Client: What is the target, and where does the binder sit?

Consultant: It is an alpha-D-phosphohexomutase C-terminal domain-containing protein from Verrucomicrobiales, possibly just one domain of it. The site is mainly the face of a beta sheet and its adjoining loops.

Client: These are the sequences, starting with the target: MREFPQELVNLKVAAKPPLATLPGLQKLMKEADAAFGDAGRQLIRYSGTENKIRILVEHRDADTVDEWIGKFTEAVKEDIGVAV

The starting binder is a 93-residue minibinder: MVTVPVLRADYEEARRGIREQGSPERVRLFEEYPPRNAGKDLYPFIDLDDEGQNIYFDVLMGFADDLAGHKNSPAYKAVQRALSAYMRALKAQ

Predicted complex (target, then binder):
């Protein structure tokens, strides 16, 4: 039984607008779901207890995980902003 | 309702890690959704209503965030495998 490569990031955010209102991030989430099929998955949610967005990606191919973690991180920075 | 089959060893390792390195609040939230069959089943089931789905994910991701400097630890790896099981259960819905 082989585990899929997985990466997660937790980013401090300046605000928590509803995810459905973030067109850049929403478009990337839909593209990821279509591109991954059965080979991968993603889950992006705000924290209920902190001012953070939680990004989880796993995929059969580790380079794909790294690529999409990067894409989602940049979309968060562009759509919401990241607190320091 | 989502039902997550979790490897017993992963659940126990994540729980141990959260008790040792997490907060009492994280322990309490994690244990609000215990496996149904605490016996000898290899893959006990965790039932998560809508609120539980958010809480369980938030606790596991938050603990992994706490362990960002220790990604090779058994606790971090167990949390990653538990998160993978959670994601697979969501997708099967």
């Amino acid at each position: 039984m082989r585990e899929f490569p997985q990466e997660l990031v937790n980013l401090k955010v300046a605000a928590k607008p509803p995810l459905a209102t973030l067109p850049g991030l929403q478009k990337l989430m839909k593209e990821a779901d279509a591109a991954f099929g059965d080979a991968g998955r993603q889950l992006i949610r705000y924290s209920g207890t902190e001012n953070k967005i939680r990004i989880l990606v796993e995929h059969r191919d580790a380079d794909t995980v790294d690529e999409w973690i990067g894409k989602f991180t940049e979309a968060v920075k562009e759509d919401i902003g990241v607190a320091v | 309702m989502v039902t997550v089959p979790v490897l017993r060893a992963d659940y126990e390792e994540a729980r141990r890690g959260i008790r040792e390195q997490g907060s009492p609040e994280r322990v309490r939230l994690f244990e609000e959704y215990p496996p149904r069959n605490a016996g000898k089943d290899l893959y006990p089931f965790i039932d998560l209503d809508d609120e539980g789905q958010n809480i369980y994910f938030d606790v596991l991701m938050g603990f992994a965030d706490d362990l960002a400097g220790h990604k090779n630890s058994p606790a971090y790896k167990a949390v990653q495998r538990a998160l993978s099981a959670y994601m697979r259960a969501l997708k099967a819905q």

How does it meet the site?

Consultant: Its third and fourth helices cover the target's Leu8, Leu43 and Leu56, amid polar and charged residues. All structures and binding effects here are computed predictions, not experimental findings.

Client: The first candidate changes binder Phe57 to Met, Asp58 to Pro and Leu83 to Tyr. What happens?

Consultant: Predicted binding is much weaker, with no reliable placement of the binder. Originally, Phe57 and Leu83 touch target Leu56, while Asp58 bonds to target Ser47, Gly48 and Arg54. Proline may disrupt the helix, but no change is isolated.

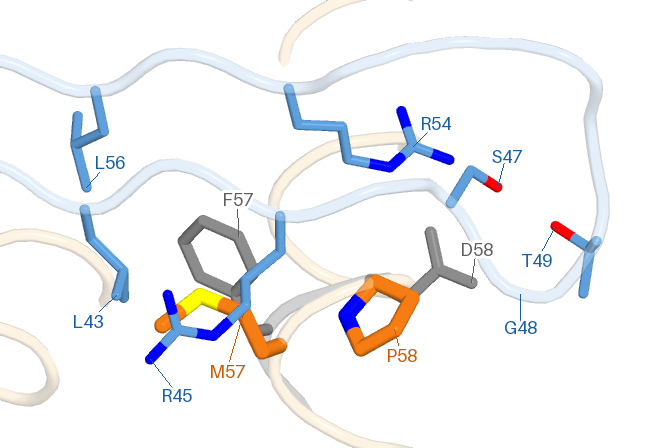
Asp58 to Pro and Phe57 to Met, overlaid on the earlier pose near target Leu43, Ser47 and Arg54, with old side chains gray, new ones orange and target residues blue. In every panel, a dashed line is a polar contact in that particular model; only those that persist from model to model count as bonds in the text.

Client: What about Met61 to Asn with Gly62 to Met?

Consultant: The pair gives much weaker predicted binding. Met61 lies against target Leu8, Arg54 and Leu56; the shorter, polar Asn loses Leu56, and Met62 only grazes the target. Poorer hydrophobic coverage may be responsible.

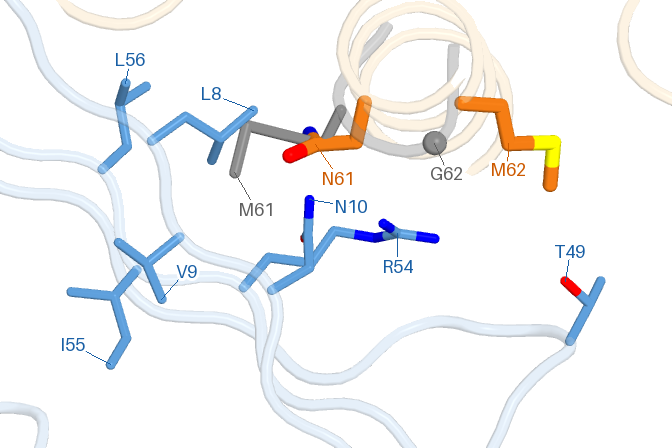
Met61 to Asn and Gly62 to Met near target Leu8, Arg54 and Leu56.

Client: And Met87 to Leu?

Consultant: Predicted binding is about the same, so the starting design stays. Leu keeps target Arg41, Leu56 and Glu58 and trades Gln42 for Leu43, apparently filling the space comparably.

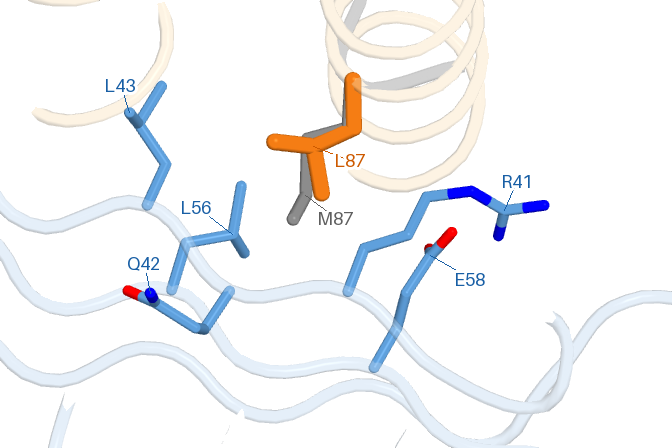
Met87 to Leu beside target Arg41, Leu43 and Leu56.

Client: How does Asp65 to Glu fare?

Consultant: Predicted binding is stronger, making this the running best. Asp forms a salt bridge with target Lys52 but sits near the negative Glu50. The longer Glu reaches both Lys52 and Arg54, which probably helps.

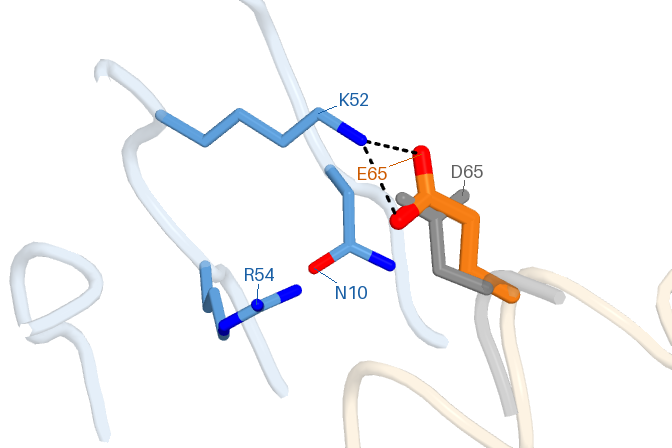
Asp65 to Glu near target Asn10, Lys52 and Arg54.

Client: Suppose Glu65 goes to Asp, with Ala82 to Leu?

Consultant: Little changes in predicted binding, and the running best stays. Asp retains the bridge to target Lys52 but loses Arg54, while position 82 makes no lasting contact. The contacts don't explain the tie, which tempers the case for Glu.

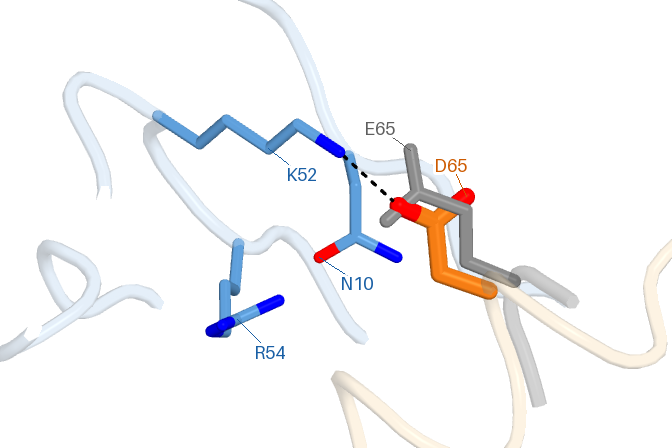
Glu65 to Asp near target Asn10, Lys52 and Arg54.

Client: What comes of Met87 to Trp and Leu90 to Tyr?

Consultant: Binding is predicted to be much weaker. Trp87 loses target Leu56 and Glu58, and Tyr90 gives up Leu43. The rings may be too bulky to let the helix settle.

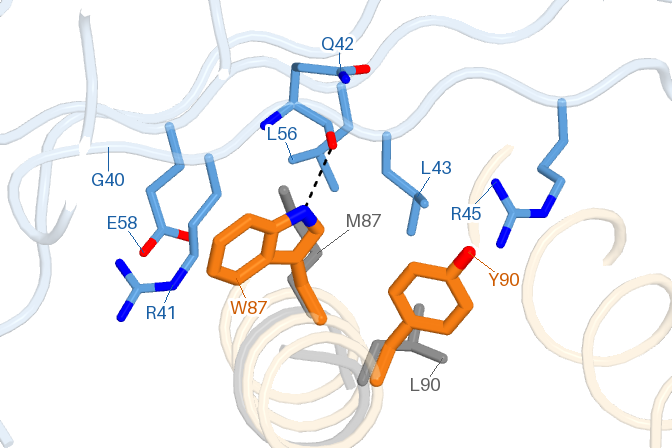
Met87 to Trp and Leu90 to Tyr near target Arg41, Leu43 and Leu56.

Client: And Asn54 to Gln together with Met87 to Leu?

Consultant: This candidate has stronger predicted binding, and both changes enter the running best. Binder Asn54 only brushes target Arg45, whereas the longer Gln hydrogen-bonds to the backbone of Tyr46. Leu87 made little difference earlier, so Gln is the likelier contributor, though it is not tested alone.

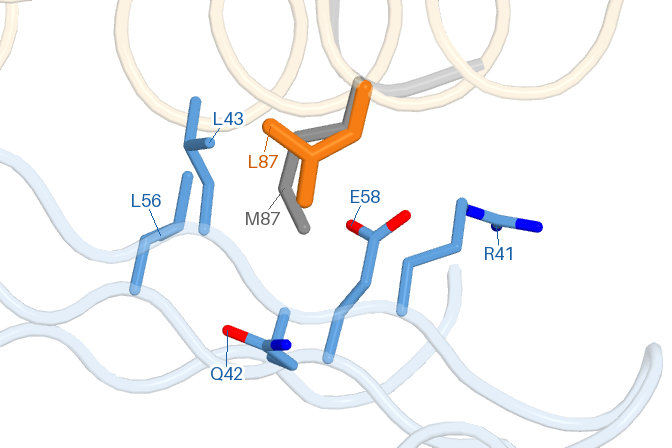
Met87 to Leu among target Arg41, Leu43, Leu56 and Glu58.

Client: What do Pro44 to Val and Gln80 to Leu do?

Consultant: They leave predicted binding weaker. Position 44 stays clear of the target, but Leu80 cannot make Gln's side-chain hydrogen bond to the backbone of target Gln6. Binder Gln54 also loses its bond, and both losses may matter.

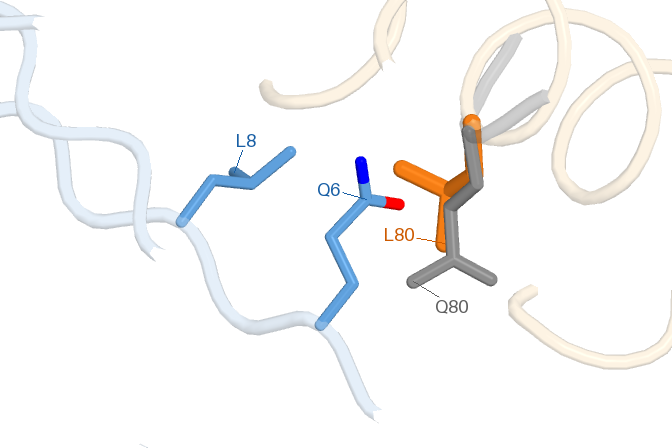
Gln80 to Leu beside target Gln6 and Leu8.

Client: How about Glu65 to Ser, Lys71 to Leu and Arg88 to Trp?

Consultant: Much weaker binding is predicted. Ser65 loses salt bridges to target Lys52 and Arg54, and Leu71 loses one to Glu7. Trp88 adds contacts with target Phe4 and Glu58, but these seemingly cannot compensate.

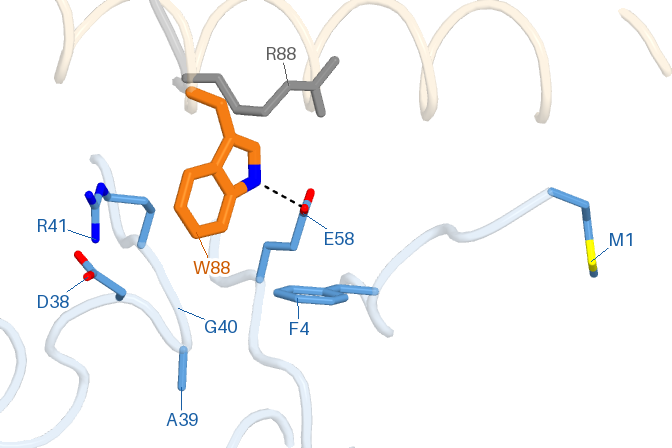
Arg88 to Trp near target Phe4, Arg41 and Glu58.

Client: What about Leu87 to Phe alone?

Consultant: Predicted binding becomes much weaker. Phe still touches target Leu43 and Leu56 but loses Glu58, and binder Gln54 and Ala64 lose their contacts too. As with Trp, a ring here may displace the binder.

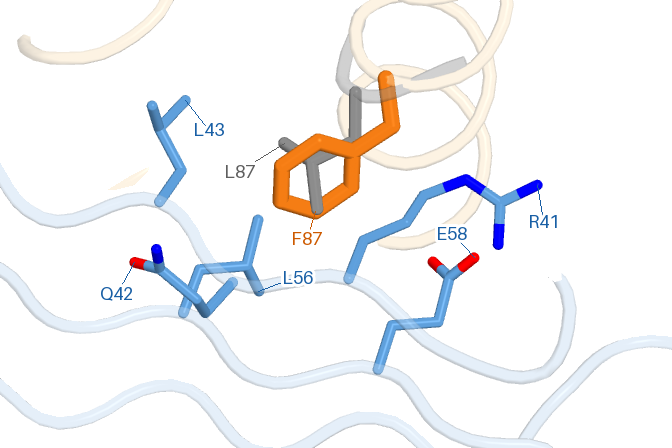
Leu87 to Phe near target Leu43, Leu56 and Glu58.

Client: And Ala82 to Leu by itself?

Consultant: Predicted binding holds roughly level, and the change is not kept. Neither side chain consistently reaches the target.

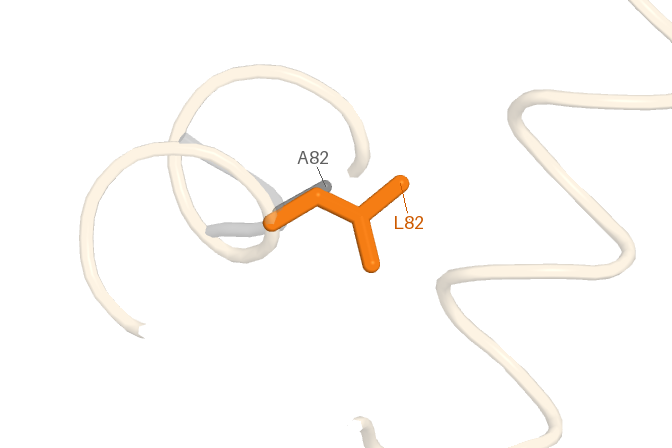
Ala82 to Leu, with no target residue near enough to draw.

Client: How does Leu90 to Phe do?

Consultant: It makes predicted binding much weaker. Phe keeps target Leu43 and adds Arg45, but binder Lys91 loses its hydrogen bonds to the backbone of target Gly37 and Gly40. The larger ring may shift the helix end, despite its added contact.

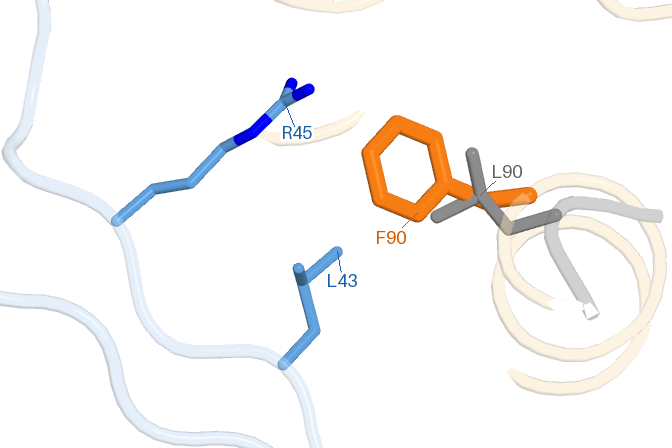
Leu90 to Phe beside target Leu43 and Arg45.

Client: What of Pro44 to Val with Leu60 to Phe?

Consultant: There is no clear difference in predicted binding, so the running best stands. Neither position holds a target contact before or after.

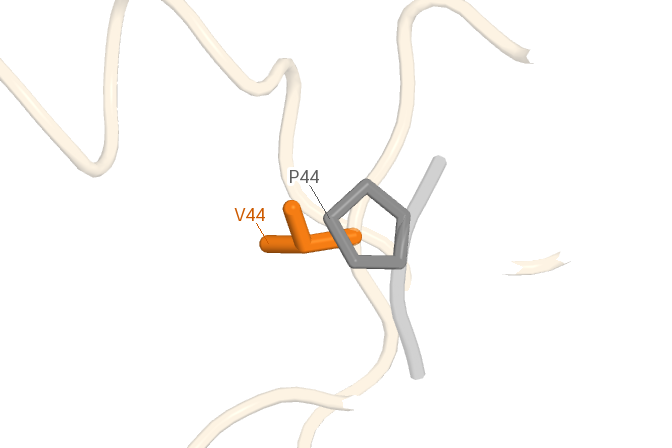
Pro44 to Val, with no target residue in drawing range.

Client: And Leu60 to Phe, Ala82 to Leu and Lys91 to Tyr?

Consultant: Together they give stronger predicted binding and become the running best. Tyr91 replaces Lys's bonds to target Gly37 and Gly40 with hydrogen bonds to Asp33 and the Gln42 backbone, and rests against Arg41 and Gln42. The other changes lack target contacts and seemed neutral earlier, which points to Tyr without proving it.

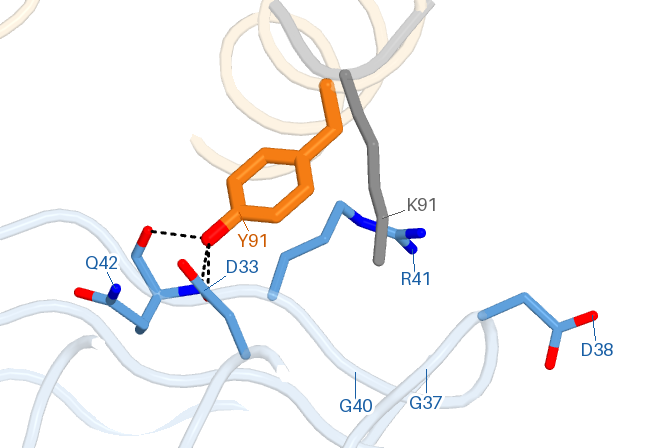
Lys91 to Tyr near target Asp33, Arg41 and Gln42.

Client: What happens with Phe57 to Leu?

Consultant: Predicted binding is weaker. Phe spans target Leu43, Arg45, Arg54 and Leu56, while Leu reaches only Leu43. Binder Asp58 also loses its salt bridge, so the broad ring probably steadies this region.

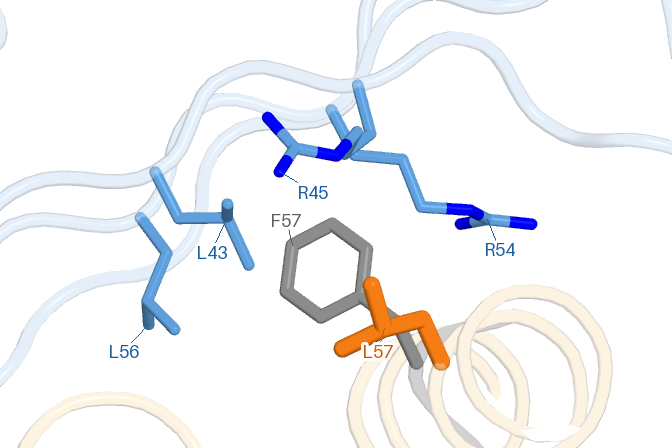
Phe57 to Leu near target Leu43, Arg45, Arg54 and Leu56.

Client: How about Tyr76 to Ile and Arg81 to Glu?

Consultant: The prediction is much weaker binding. Ile76 loses a faint contact with target Leu8, and Glu81 swaps a salt bridge with target Glu3 for one with Arg2. Binder Gln80 loses its bond to the target's Gln6 backbone, suggesting a disturbed edge.

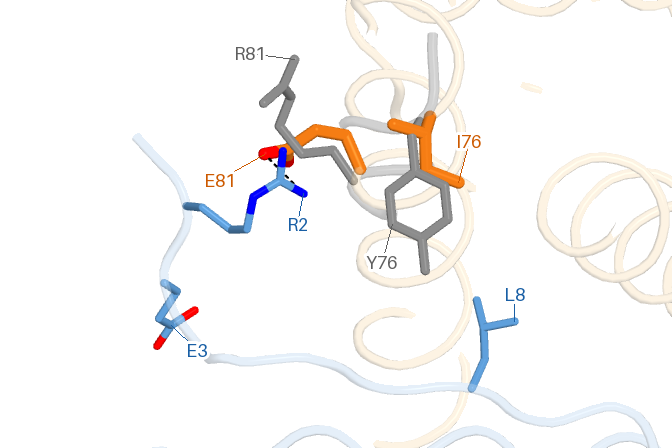
Arg81 to Glu and Tyr76 to Ile near target Arg2, Glu3 and Leu8.

Client: And Ala64 to Ile with Tyr91 to Arg?

Consultant: Predicted binding ends up much weaker. Arg91 gains bonds to target Gly37 and Asp38 but gives up Asp33 and Gln42. Ile64 still touches target Leu8, though its bulk may crowd it. Either change could be responsible.

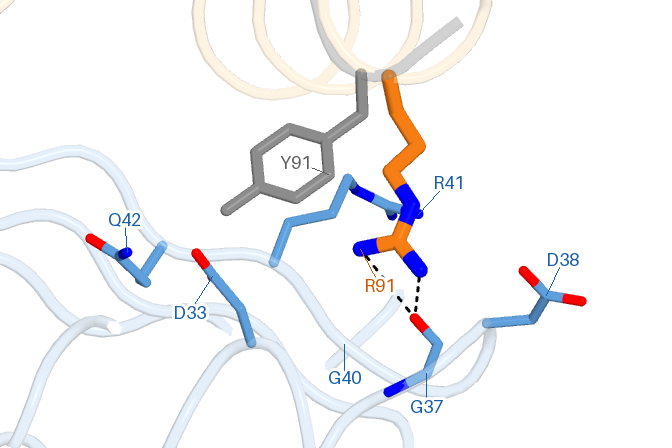
Tyr91 to Arg near target Asp33, Asp38 and Gln42.

Client: What about Glu65 to Val and Ser84 to Asn?

Consultant: Binding is much weaker in the prediction, and no dependable pose emerges. Val cannot keep Glu's salt bridge to target Lys52, and Asn may not fit where Ser hydrogen-bonds to target Glu58.

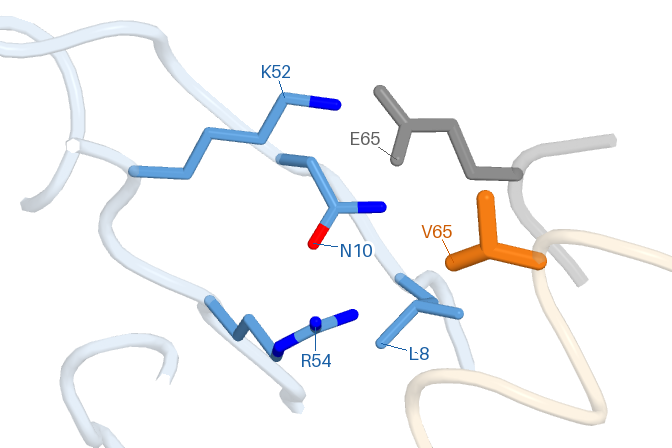
Glu65 to Val near target Asn10, Lys52 and Arg54.

Client: And Asp58 to Glu, Leu83 to Glu and Arg88 to Glu?

Consultant: These give much weaker predicted binding, with the binder's position uncertain. Glu83 puts charge where Leu meets target Leu56, and binder Glu58 may be too long for Asp's niche by target Ser47 and Gly48. Arg88 previously leans on target Arg41. Their effects cannot be separated.

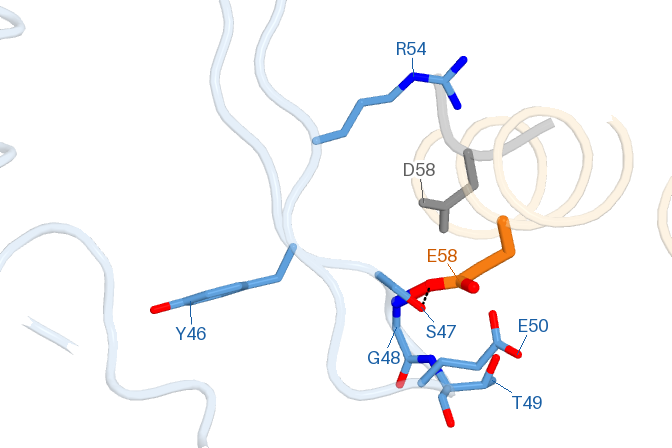
Asp58 to Glu near target Ser47, Gly48 and Arg54.

Client: Which design is best overall?

Consultant: The one carrying Asn54 to Gln, Leu60 to Phe, Asp65 to Glu, Ala82 to Leu, Met87 to Leu and Lys91 to Tyr. Its predicted binding is much stronger than the start's, and its interface is modelled with confidence.

Its sequence is: MVTVPVLRADYEEARRGIREQGSPERVRLFEEYPPRNAGKDLYPFIDLDDEGQQIYFDVFMGFAEDLAGHKNSPAYKAVQRLLSAYLRALYAQ

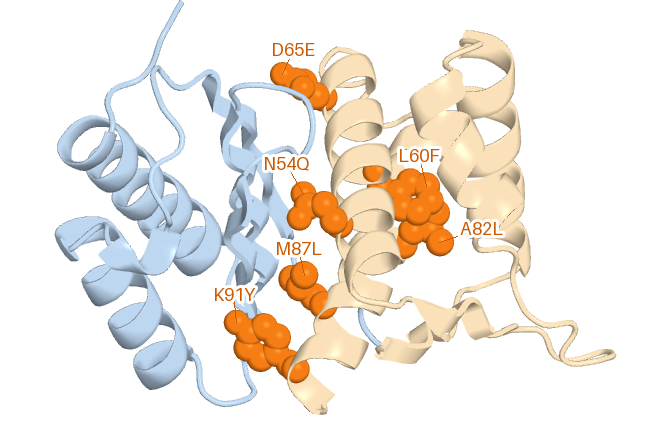
The final complex, with the target pale blue, the binder pale orange and changed side chains as orange spheres.

Client: So what does this target want from a binder?

Consultant: The predictions favor a fitted hydrophobic cover over target Leu8, Leu43 and Leu56. On the binder, that means Phe57, Met61, Ala64, Leu83, Tyr86, Leu or Met at 87, and Leu90.

Around it, they favor acids at binder positions 58 and 65 facing target Arg54 and Lys52, and Arg81 facing target Glu3. Binder Gln54, Gln80, Ser84 and Tyr91 supply hydrogen bonds to target Tyr46, Gln6, Glu58 and Asp33, respectively, though support for these comes from combined changes.

They argue against aromatic rings at binder positions 87 and 90 and against shrinking Phe57. Less certainly, they disfavor polar residues at 61 or 83 and losing the acid at 65.